# Side-chain substitutions in a minibinder designed against a methyltransferase

The starting design was a 94-residue minibinder set against a methyltransferase, possibly a single domain of it. Nothing here was measured: all structures and effects on binding are predictions.

Target: MSTTKTLALWVAYGQNGVVGSIRHAEDGYVVTMAGSDAATGTYPNLASAKGALHSHMAPGSDWPRFQEH

Starting binder: SNPNSLPEDVEAGTTLPLTDDFVKDVEAWLKKLGLTAPKEVLEKAKEALKKGEPPVIASDPNTLYVVSKDGEPYTASFRPNKDGTVEIVILKVN

Predicted structure:
């Protein structure tokens, strides 16, 4: 049982709704694309996670809007 | 739509053709920004992009990609387009 003051979840929105999420976990930032049960990967910082999420979006898609929850 | 200005998260971006000179072209672009990246990391990114997949750069701690200037860390992402070009996005690591 630990205090999670820095634990956070970001949801990424594209043109047609949610395209993925980033979860701040104990061992890094976990990226999961919409429609997939398995994480794309775990990244050492939020910037890398955002870049990875964007790189897995459909070609030509604009940079997503990340909303922290 | 596709805005003319960079999103708040993005430090820099460009689109480059995926040719035999891709790594050289990326290195030249980074140099204009005052940034560097390990050549072997860029070669791995090129290989993944030629297969039509986004590079897997940071899923393994030993493959962390850091682009740096004056000790400030940055990361880069690569996304292939249908027209044979690659979108490259630089983000500052906070």
């Amino acid at each position: 049982m630990s205090t999670t003051k820095t634990l956070a979840l970001w949801v990424a929105y594209g043109q047609n709704g949610v395209v993925g999420s980033i979860r701040h976990a104990e061992d890094g930032y976990v990226v999961t694309m919409a429609g997939s049960d398995a994480a794309t990967g775990t990244y050492p910082n939020l910037a890398s996670a955002k870049g990875a999420l964007h790189s897995h979006m459909a070609p030509g898609s604009d940079w997503p809007r990340f909303q922290e929850h | 739509s596709n805005p003319n200005s960079l999103p708040e998260d993005v430090e820099a971006g460009t689109t480059l053709p995926l040719t035999d000179d891709f790594v050289k072209d990326v290195e030249a672009w980074l140099k204009k920004l005052g940034l560097t990246a390990p050549k072997e990391v860029l070669e791995k990114a090129k290989e993944a992009l030629k297969k039509g997949e986004p590079p897997v750069i940071a899923s393994d701690p030993n493959t962390l990609y850091v682009v740096s200037k004056d000790g400030e860390p940055y990361t880069a992402s690569f996304r292939p387009n249908k027209d044979g070009t690659v979108e490259i996005v630089i983000l500052k690591v906070n």

In the starting model, binder strands 4 and 5 lay across a target helix running from A47 to H56. Binder P7, D9, V10, V89 and L91 surrounded target W63, with D9 also forming a salt bridge to target K50. Substitutions below always refer to the binder, and each mutant was compared with the baseline, the best design up to that point.

## 1. P3→F + S77→L

Loop residue P3 had no consistent target contact, while S77, on strand 4, lay against target G51. The pair was predicted to be strongly deleterious. No reliable complex emerged, possibly because leucine crowded the close approach that glycine allows.

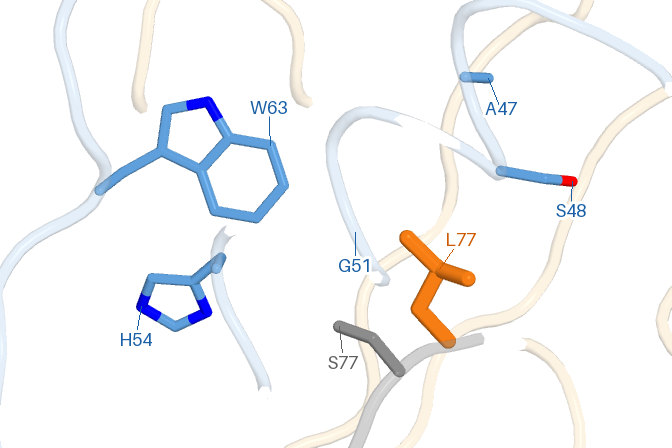
S77→L near target G51, with the old side chain gray, the new one orange and target residues blue. Dashes in these pictures mark polar contacts in a single prediction; the text counts only contacts that most of the models share.

## 2. N2→V + R79→Y

N2 was an uninvolved loop residue; R79, on strand 4, hydrogen-bonded to target H54 and the S61 backbone and touched S55. This mutant scored far below the baseline. Its placement was uncertain, and tyrosine probably could not reproduce arginine's several hydrogen bonds.

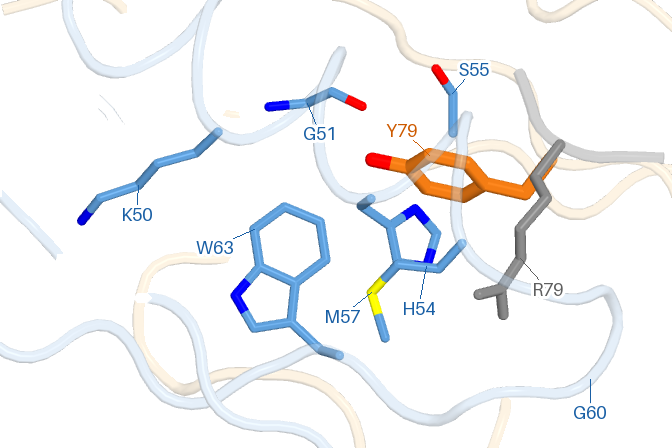
R79→Y, overlaid on the earlier pose, near target H54 and S55.

## 3. P3→F + V89→F

The loop substitution recurred, now with one at V89, which met target W63 from strand 5. Predicted binding was reduced. The model gave no dependable interface; a phenyl ring may have been too bulky beside the tryptophan, although F3 could also have been responsible.

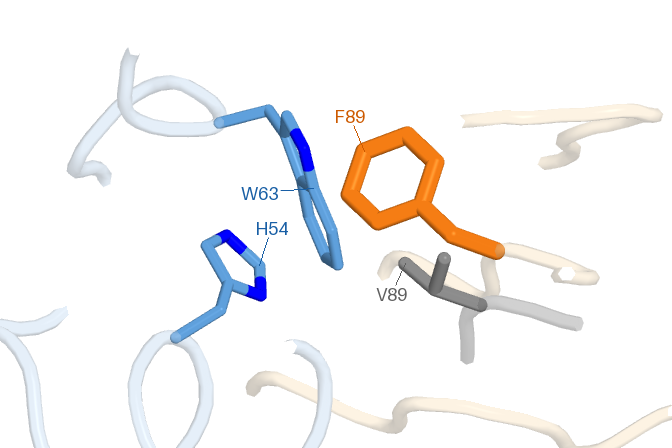
V89→F near target H54 and W63.

## 4. N81→L + K82→N

N81, on strand 4, grazed target P59 and G60, and loop residue K82 grazed P59. Predicted binding was greatly improved, and this mutant became the baseline. Both new side chains packed against P59, although binder T75 lost its hydrogen bond to target S48. Covering the exposed proline ring may have helped, but neither substitution was tested alone.

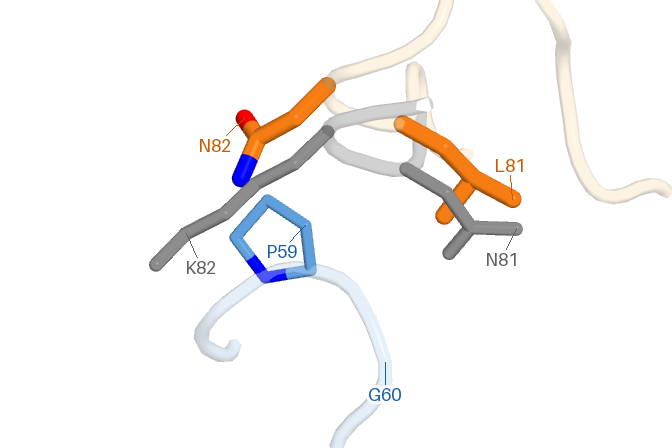
N81→L + K82→N beside target P59 and G60.

## 5. V10→A + L91→I

V10, in a loop, touched target W63; L91, on strand 5, reached target A47, K50 and W63. The combination was predicted to be very harmful. No clear binding mode remained, perhaps because shortening one side chain and reshaping the other loosened the hydrophobic cluster.

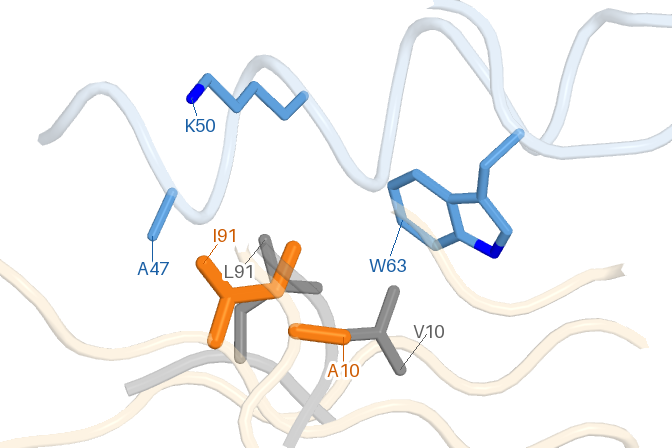
V10→A + L91→I near target A47, K50 and W63.

## 6. N82→R + E87→A

N82 rested on target P59, and E87, on strand 5, only brushed target H54. The mutant fell well below the baseline in predicted binding. It could not be placed reliably. Both substitutions made this edge more positive, which may have suited it poorly.

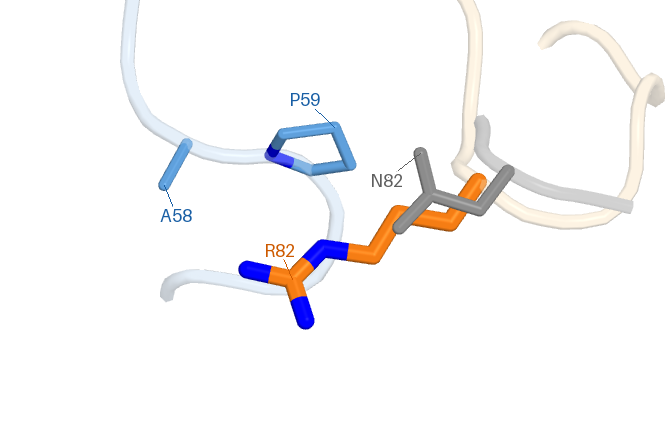
N82→R, overlaid on the earlier pose, near target A58 and P59.

## 7. V56→M + A58→P

V56, on strand 2, fitted against target Y43, S48 and A52, while loop residue A58 met target P44. Together the substitutions were predicted to be highly deleterious. The docking became uncertain: methionine may have overfilled the valine's site, or proline may have strained the loop.

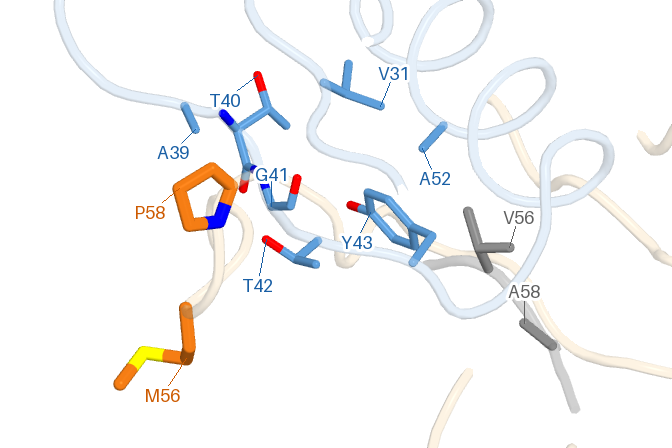
V56→M + A58→P, overlaid on the earlier pose, near target Y43 and A52.

## 8. V56→I + L81→K

The same valine was lengthened by one carbon, and L81, which covered target P59, became charged. Predicted binding dropped sharply. With no trustworthy complex to inspect, either a tight space at position 56 or a poorly placed lysine could account for it.

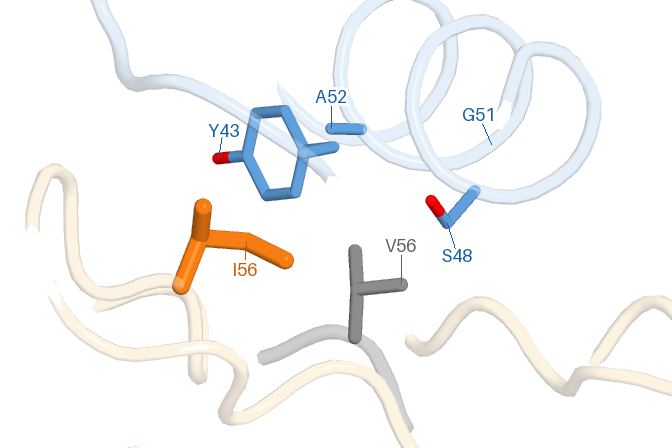
V56→I, overlaid on the earlier pose, near target Y43, S48 and A52.

## 9. R79→N + N82→R + L91→W

In this baseline R79 hydrogen-bonded to target H54 and the backbones of A58 and S61; N82 touched target P59, and L91 adjoined target W63. The triple mutant scored far lower. No stable placement was found. Asparagine probably lacked arginine's reach, and tryptophan may have crowded the leucine's site.

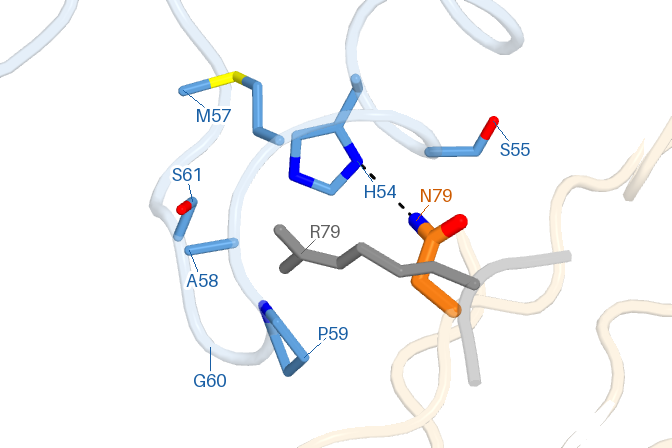
R79→N near target H54, A58 and S61.

## 10. P54→H + T75→V + S77→K

Loop residue P54 lay on target S55 and H56, while strand 4 placed T75 against target A47 and S48, and S77 against G51. This set was predicted to be severely harmful. The interface was unresolved, plausibly because histidine and lysine needed more room along the helix.

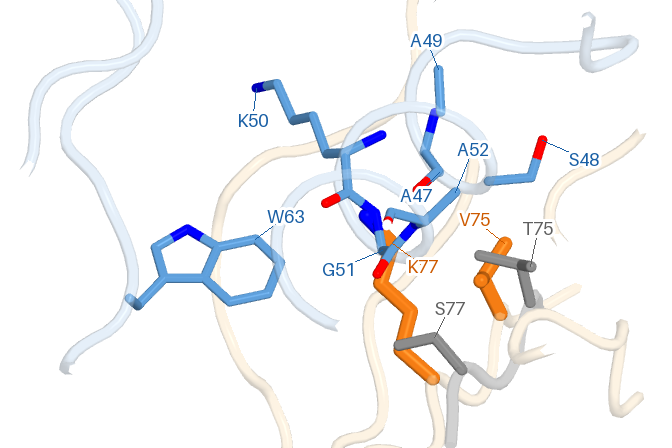
T75→V + S77→K, overlaid on the earlier pose, near target A47, S48 and G51.

## 11. A58→P + S59→D + S77→A

A58 contacted target P44, its loop neighbor S59 skimmed target P44 and N45, and S77 faced target G51. Predicted binding was greatly reduced, leaving no credible pose. Bulk could not explain a problem with alanine, so the serine hydroxyl at 77 may have mattered, or the altered loop was responsible.

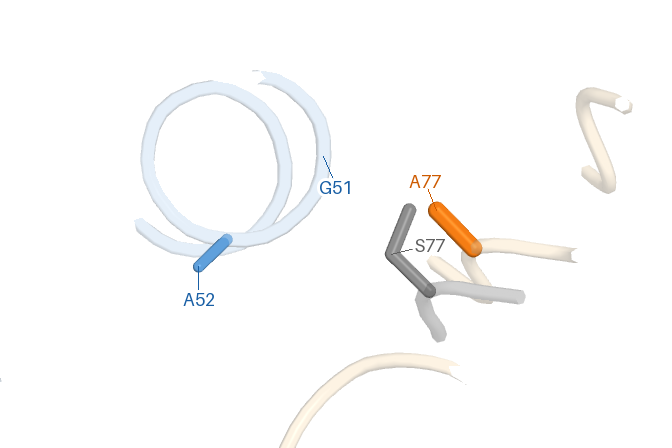
S77→A near target G51 and A52.

## 12. S59→T + T75→L

S59 lay at the fringe of target P44 and N45, and T75 sat on target A47 and S48. The result scored far below the baseline. The complex was poorly defined; like the earlier valine, leucine removed a hydroxyl that may have suited the polar S48.

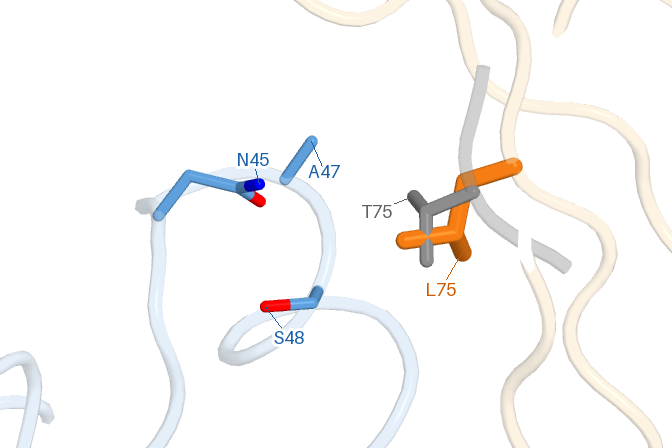
T75→L near target N45, A47 and S48.

## 13. V56→A + N82→T

V56 occupied the patch at target Y43, S48 and A52, and N82 bordered target P59. A large loss of binding was predicted, without a convincing pose. Larger and smaller residues at 56 had now all fared badly, suggesting a close fit for valine, though each had a partner substitution.

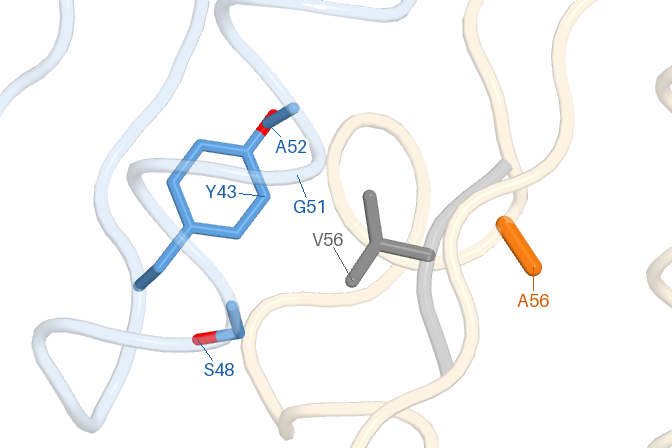
V56→A, overlaid on the earlier pose, near target Y43, S48 and A52.

## 14. D9→N + V10→I + R79→Y

Loop residue D9 paired with target K50, V10 touched target W63, and R79 bridged target H54 and the following loop. The mutant was predicted to be strongly deleterious. Its position could not be established, and removing both a salt bridge and arginine's hydrogen bonds was a likely cause.

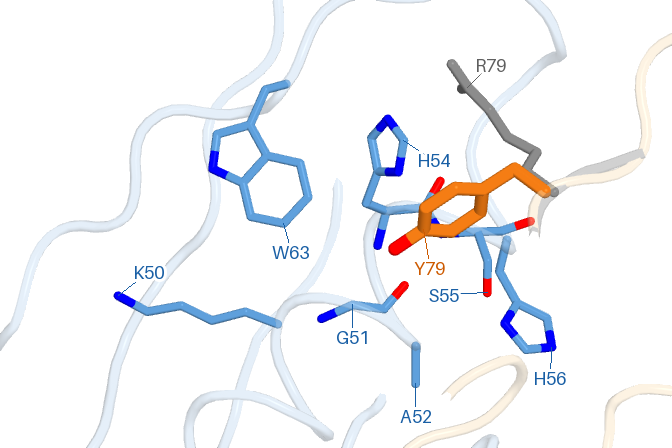
R79→Y, overlaid on the earlier pose, near target H54, S55 and H56.

## 15. P55→V + A58→P + L81→N

P55, on strand 2, had no persistent contact, A58 met target P44, and L81 covered target P59. The combination was predicted to be beneficial and became the baseline.

V55 made no lasting contact, P58 and N81 touched the target only lightly, and N82 no longer packed on target P59. However, binder P61 gained target P44, T75 recovered its bond to target S48, and R79 added one to the target H54 backbone. Valine's preference for strands may have adjusted the fold. Evidently P58 could be accommodated, and L81 was dispensable here.

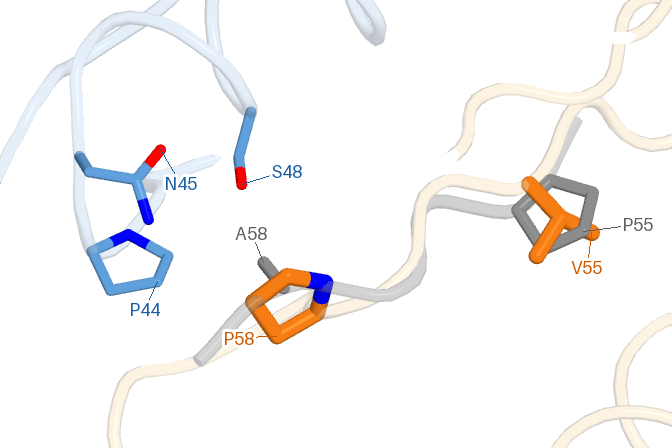
P55→V + A58→P near target P44, N45 and S48.

## 16. E87→K + L91→M

On strand 5, E87 brushed target H54 and L91 contacted target A47 and W63. The mutant scored far below the baseline. K87 remained peripheral and M91 added target K50; binder R79 gained target S61 and N82 regained P59, while T75 lost its hydrogen bond. These contacts did not explain the drop, though charge reversal or methionine's flexibility may have contributed.

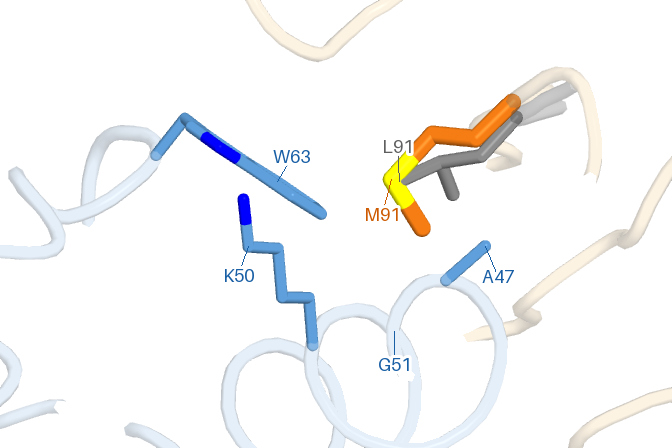
L91→M near target A47, K50 and W63.

## 17. G13→R + L64→P

Neither G13, on strand 1, nor L64, in a loop, regularly touched the target. The pair was predicted to be helpful and was retained. Both new residues stayed off the interface; binder L91 gained target K50 and T75 lost its bond to target S48. Any benefit was presumably indirect, perhaps through a stiffer backbone.

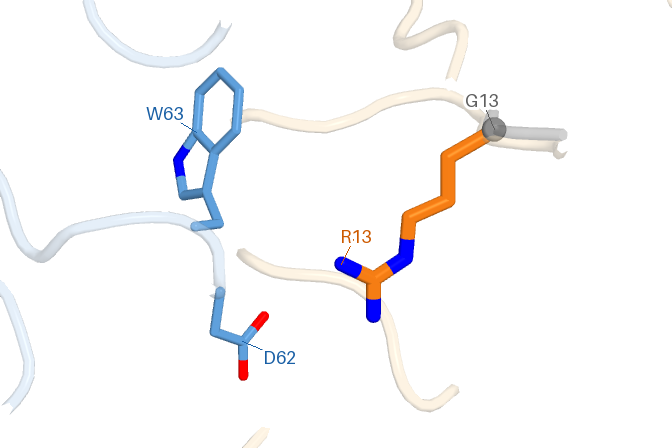
G13→R with target D62 and W63.

## The resulting design and the target's preferences

Mutant 17 was the best design, scoring far above the start with a confidently modelled interface. It carried G13→R + P55→V + A58→P + L64→P + K82→N.

Final binder: SNPNSLPEDVEARTTLPLTDDFVKDVEAWLKKLGLTAPKEVLEKAKEALKKGEPVVIPSDPNTPYVVSKDGEPYTASFRPNNDGTVEIVILKVN

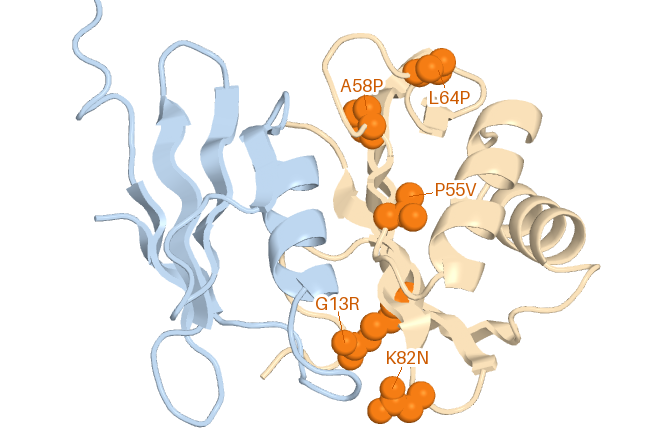
The final complex, with the target pale blue, the binder pale orange and side chains differing from the start as orange spheres.

Because substitutions came in groups, preferences at single positions remain inferences. The predictions favor compact nonpolar binder residues around target W63 (P7, V10, V89 and L91), with an acidic D9 opposite target K50. Along the target helix they favor binder P54, a closely fitting V56, and the small hydroxyl-bearing T75 and S77, although T75's hydrogen bond was not required. Binder R79 supplies the reach and hydrogen-bond donors for target H54 and the A58 and S61 backbones. At the rim, binder P58 and P61 cover target P44, and binder Y65 and V93 meet target N45.

The predictions argue against resizing the core side chains, replacing R79, or removing the acids at 9 and 87. They favor keeping asparagine at 82 and exploring positions at or beyond the edge of the interface, where all the retained substitutions lay.